The target is the bacterial ferric uptake regulation protein.

Target sequence: MKRFYDICKQHHLKITPQRVAVYEAVSDSAIHPSADLIHKRVRETFPNISLDTVNRTLLTFADVGIIDIVEGQGDARRFDPNLDEHHHLYCLGCNTIVDFYDETLNQIKISKAIKEKYTIVSKRVYLKGFCENCSKQA

Starting binder: SEEREALLREAMRLAMRLMEEGKSSQEVLYRVLMKVARALYPKAENEDDIEEYATEEDIEFWIVVIESYEALRAEWRRERGLQ

All structures and binding outcomes here are computed predictions, not measurements.

Problem. Is Glu51Thr/Glu56His/Glu60Asp predicted to impair binding?

Solution. Yes, severely. Binder Thr51 keeps a backbone hydrogen bond to target Lys14 but forfeits the salt bridge to target Arg19. In helix 3, His56 loses glutamate's hydrogen bond to target His12, while Asp60 still pairs with target Lys9. Removing acids from this basic patch probably hurts. The start remains the working design.

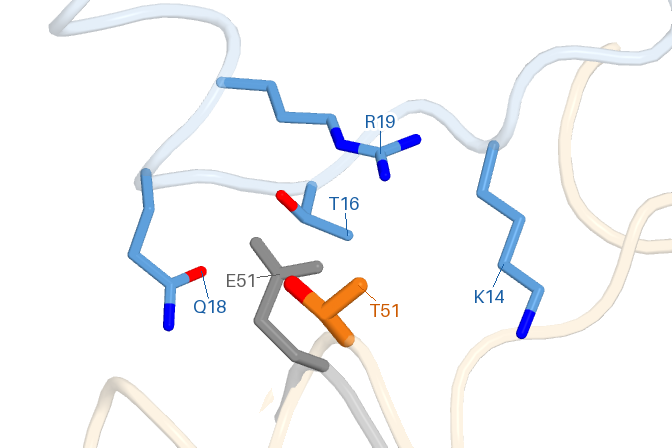
Glu51Thr near target Lys14 and Arg19, with the old side chain gray, the new orange and target residues blue. Here and below, any dashes link polar atoms that lie close in one sampled model; the text goes by what most predictions agree on, which may be fewer bonds.

Problem. With Gln26Tyr/Met34Leu/Glu60Ile, would you expect a stronger or weaker binder?

Solution. Much weaker, with no reliable predicted placement. In the working design, helix 2's Met34 rests against target Pro17 and Phe46, and Gln26 only grazes the target. Isoleucine cannot replace Glu60's salt bridge to target Lys9, though any of the edits could be responsible.

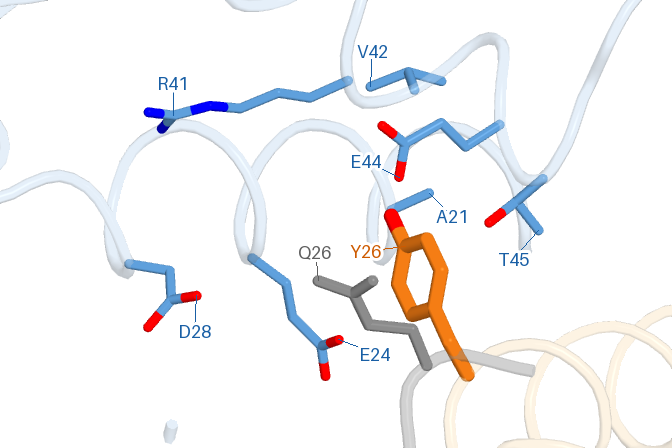
Gln26Tyr near target Glu44 and Thr45.

Problem. Would ordering Glu51Ala/Ile66Val/Glu70Asp give a better predicted binder?

Solution. No, a far worse one, whose position is uncertain. Alanine removes the charge facing target Arg19, and the other edits shorten helix 3 side chains beside target Tyr5. Lost reach may compound lost charge.

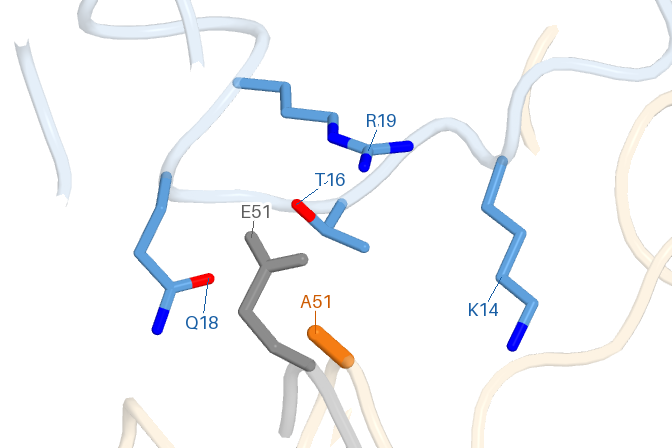
Glu51Ala near target Lys14 and Arg19.

Problem. For predicted binding, is Glu47Leu/Thr55Ser/Ile59Tyr an upgrade or a downgrade?

Solution. A steep downgrade, without a trustworthy complex. Binder Glu47 had bonded to target Gln18 through backbone, and Thr55 made little contact. Ile59 had nestled against target Lys9, Lys14 and Ile15, where an aromatic ring may be too bulky.

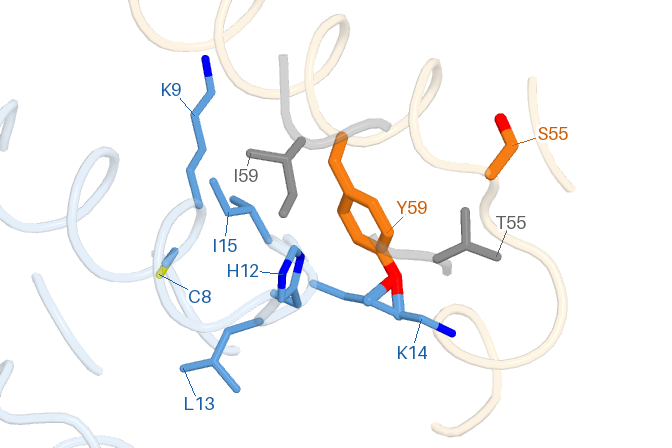
Ile59Tyr and Thr55Ser near target Lys9, Lys14 and Ile15.

Problem. With Leu33Val/Trp62Tyr/Glu67Leu, is the binder predicted to become less sticky?

Solution. Yes, far less, and it finds no convincing position. Binder Leu33 had covered target Pro17 and Val20, and Glu67 had touched target Tyr5. Trp62 had hydrogen-bonded to target Ile15's backbone while lying against that residue and Pro17. Smaller side chains at 33 and 62 may leave this nonpolar patch underfilled.

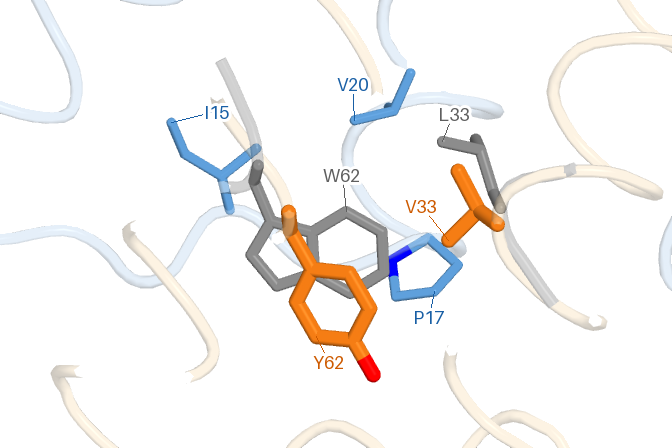
Leu33Val and Trp62Tyr near target Ile15, Pro17 and Val20.

Problem. Is Glu70Met deleterious to predicted binding?

Solution. Yes, strongly. Glutamate only brushed target Met1 and Tyr5, and methionine only brushes target Glu24. Along helix 3, binder Ile59 trades target Lys14 for Cys8, Ile63 leaves target Lys9, and Glu67 gains a hydrogen bond to target Tyr5. These modest changes do not explain so large a drop.

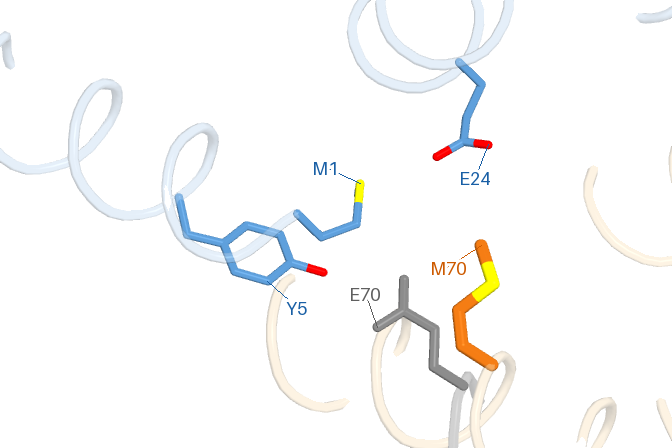
Glu70Met with target Met1, Tyr5 and Glu24.

Problem. Does Glu47Ser/Thr55Tyr/Trp62Phe impair modelled binding?

Solution. Yes, greatly, and the binder cannot be placed reliably. Phenylalanine lacks the ring NH with which Trp62 can bond to target Ile15. Serine also offers less surface to target Phe46, and tyrosine adds bulk near target Lys14, so the blame cannot be assigned.

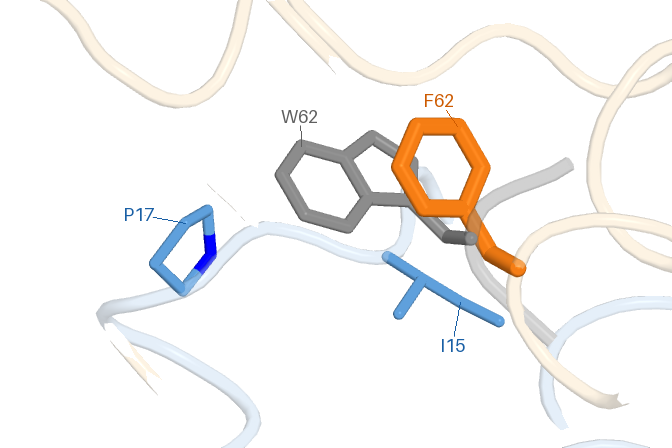
Trp62Phe beside target Ile15 and Pro17.

Problem. If Gln26Arg/Ile66Met/Glu67Gln were made, would you predict a stronger or weaker binder?

Solution. Stronger. Where glutamine hardly reached, binder Arg26 forms a salt bridge with target Glu44 and leans on target Thr45. Met66 keeps target Tyr5 and adds Val20, while Gln67 stays against Tyr5. The hydrogen bond to target Gln18 passes from binder Glu47 to Asp48. Long, flexible side chains plausibly help, though no edit is isolated. This mutant becomes the working design.

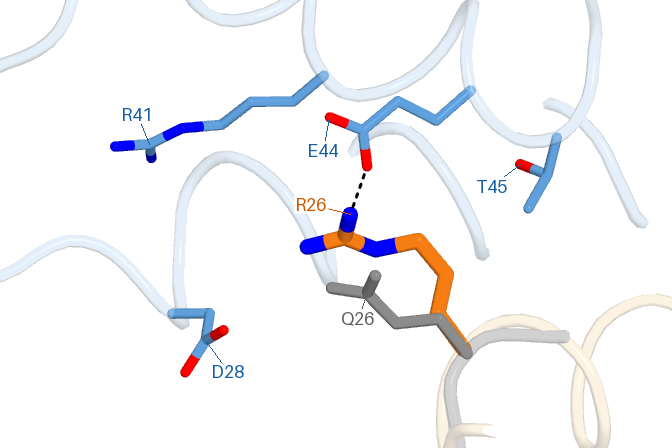
Gln26Arg near target Glu44 and Thr45.

Problem. Should ordering Asn46Ser/Glu47Asp/Ile50Tyr be expected to give a better binder?

Solution. Yes, a better one. Isoleucine scarcely met target Pro17, but Tyr50 spreads over target Thr16, Pro17 and Gln18, with a backbone hydrogen bond to the last. Binder Asp47 bonds to target Gln18 and Asn48, while Ser46 makes no lasting contact. Binder Asp48 switches to target Ser50 and Thr53. The better-seated loop apparently outweighs losses that include Arg26's salt bridge, and these edits join the working design.

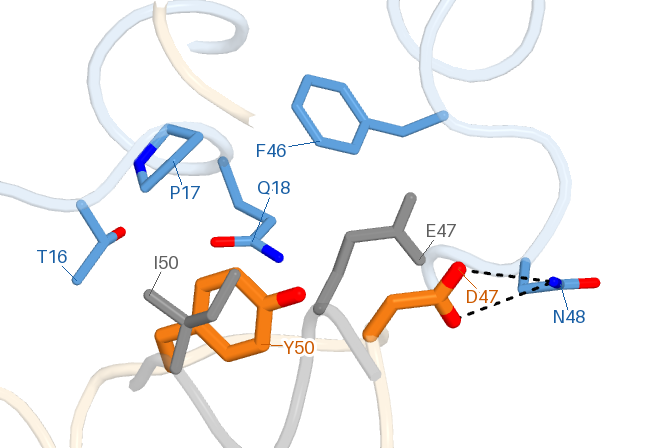
Glu47Asp and Ile50Tyr with target Thr16, Pro17, Gln18 and Asn48.

Problem. Is Asp48Tyr/Ala54Val/Ile59Phe a predicted upgrade or downgrade?

Solution. A large downgrade. Binder Tyr48 lies against target Phe46 and Asn48 but gives up aspartate's hydrogen bonds to target Ser50 and Thr53. Val54 loses a backbone bond to target Lys14, and Phe59 moves from target His12 and Leu13 toward Cys8 and Lys9. Added bulk seems a poor exchange for well-placed hydrogen bonds.

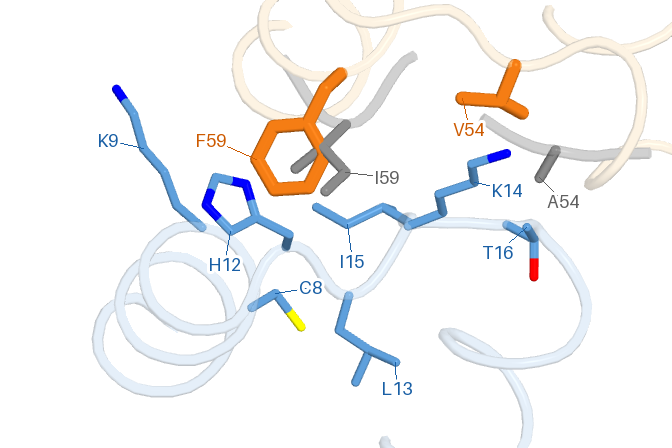
Ile59Phe and Ala54Val near target Lys9, His12 and Lys14.

Problem. With Leu29Ala/Glu60Tyr/Ile63Val, would you expect a less sticky binder?

Solution. Yes, much less sticky, with no dependable docking. Binder Leu29 and Glu60 make only glancing contacts in the working design, but Ile63 touches target Tyr5, Lys9 and Ile15. Trimming it could loosen helix 3, although the other edits may contribute.

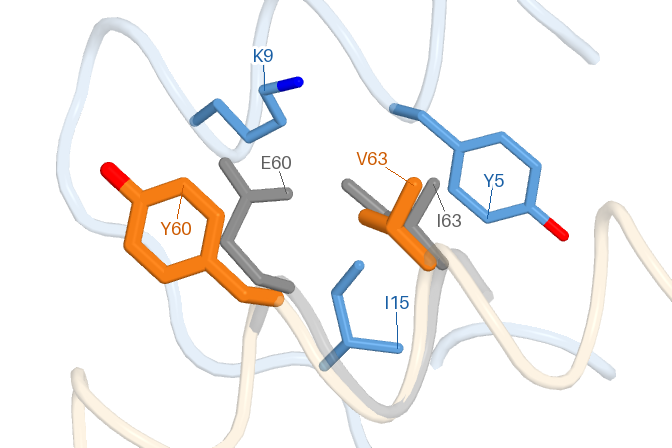
Ile63Val and Glu60Tyr near target Tyr5, Lys9 and Ile15.

Problem. Is Asp49Glu/Glu51Ala/Glu56Asp predicted to be deleterious?

Solution. Yes. Binder Ala51 loses the salt bridge and backbone bond that Glu51 now makes with target Lys14. Glu49 lets go of target Thr53, while Asp56 stays against target His12. Binder Asp47 and Asp48 also shed hydrogen bonds, suggesting that the whole loop loosens.

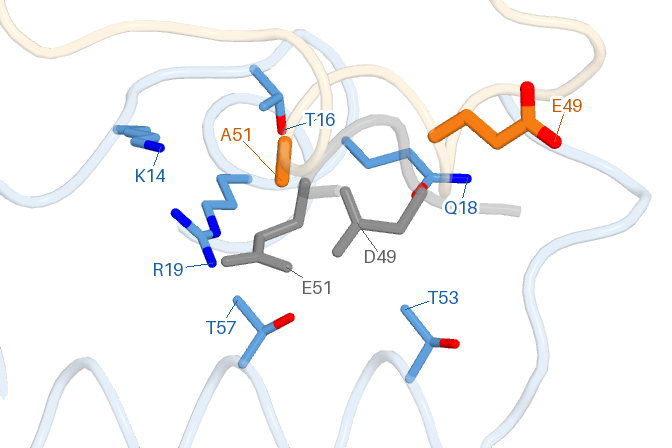
Glu51Ala and Asp49Glu near target Lys14, Arg19 and Thr53.

Problem. Does Tyr41Arg impair computed binding?

Solution. No, it improves it. The loop tyrosine had no consistent target contact, whereas arginine lies against target Pro17, and the binder shifts. Binder Tyr30 leaves target Thr45 and Phe46, and Leu33 leaves target Pro17. In exchange, Leu29 meets target Met1 and Lys2, and Arg26 hydrogen-bonds to target Ser27. The gain belongs to this one edit, but may come more from the reseating than from arginine's own contact. The working design now includes Arg41.

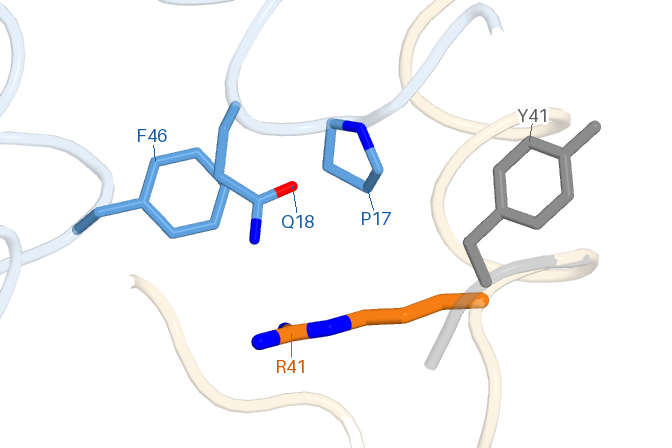
Tyr41Arg near target Pro17, Gln18 and Phe46, with the old binder overlaid on the new pose.

Problem. Would you expect Arg4Met/Tyr50Glu/Trp62Phe to bind more strongly or more weakly?

Solution. More weakly. Binder Tyr50 had covered target Thr16, Gln18 and Arg19 and hydrogen-bonded to target Thr57, while glutamate merely skims Arg19 and Arg56. Phe62 retains target Ile15, and position 4 stays off the interface. The binder shifts again, losing the contacts Arg26 and Leu29 had gained. Opposite charge alone seems unable to replace the ring's fit.

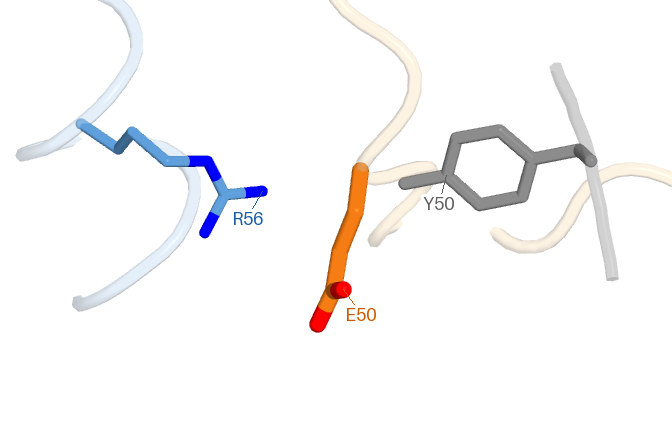
Tyr50Glu near target Arg56, with the old binder overlaid on the new pose.

Problem. Would ordering Met34Phe/Ala37Trp/Trp62Ile give a better binder by prediction?

Solution. No, a far worse one, with no credible bound arrangement. Binder Met34 had fitted against target Pro17, Val20 and Ala21, and Ala37 sat close to target Ile15, Thr16 and Pro17. Large rings probably crowd this spot, while Ile62 offers target Ile15 less surface than tryptophan.

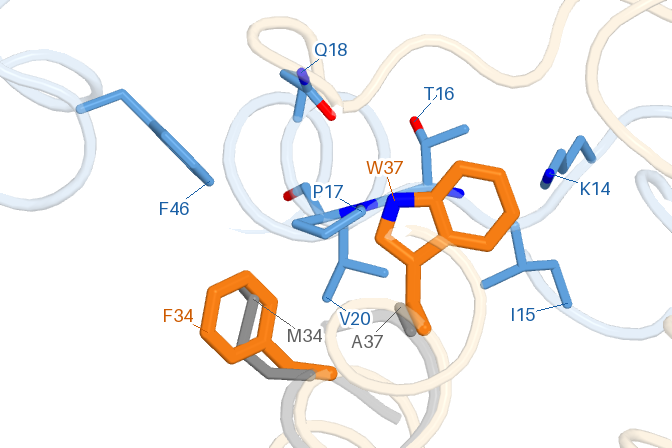
Met34Phe and Ala37Trp near target Ile15, Pro17 and Val20, with the mutant overlaid on the earlier pose.

Problem. For modelled binding, is Asp47Glu/Glu51Ala/Tyr53Gln an upgrade or a downgrade?

Solution. A major downgrade, leaving the placement unresolved. The edits lengthen a side chain seated against target Phe46 and Ile49, remove the salt bridge to target Lys14, and take away the ring covering target Leu13. Together they may unseat the loop.

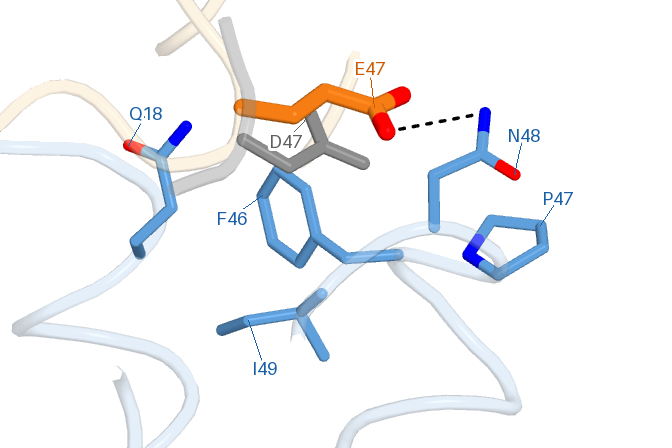
Asp47Glu near target Gln18, Phe46 and Ile49.

The best design carries Gln26Arg/Tyr41Arg/Asn46Ser/Glu47Asp/Ile50Tyr/Ile66Met/Glu67Gln. It is predicted to bind far better than the start, with a confidently modelled interface.

Final binder: SEEREALLREAMRLAMRLMEEGKSSREVLYRVLMKVARALRPKAESDDDYEEYATEEDIEFWIVVMQSYEALRAEWRRERGLQ

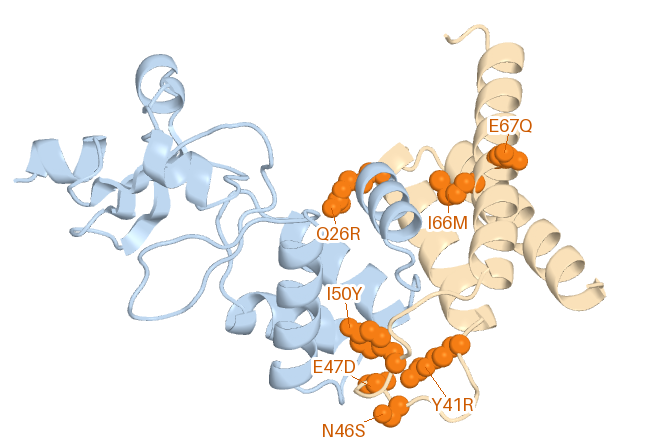
The final complex, with the target pale blue, the binder pale orange and side chains changed from the start as orange spheres.

The predictions favor a closely fitted, largely nonpolar center over target Ile15, Pro17 and Val20. The binder supplies it with Leu33 and flexible Met34, small Ala37 and broad Trp62, with the long Arg41 also against Pro17. Along helix 3, aliphatic Ile59, Ile63 and Met66 meet target His12, Lys9 and Tyr5, respectively.

Around that center, they favor matched polar groups. In the binder's loop, short Asp47 sits by target Gln18, Asp48 bonds to target Ser50 and Thr53, and Tyr50 provides both a ring and a hydrogen bond to target Thr57. Binder Glu51, Glu52 and Glu70 pair with target Lys14, Arg56 and Lys2, respectively, while Arg26 reaches acidic target Glu24.

They disfavor removing the acid at binder position 51 or 70, putting large rings at 37, 48 or 59, and shrinking Tyr50, Trp62 or Ile63. Apart from Glu70Met, these warnings come from combined edits, so each remains an inference about the individual position.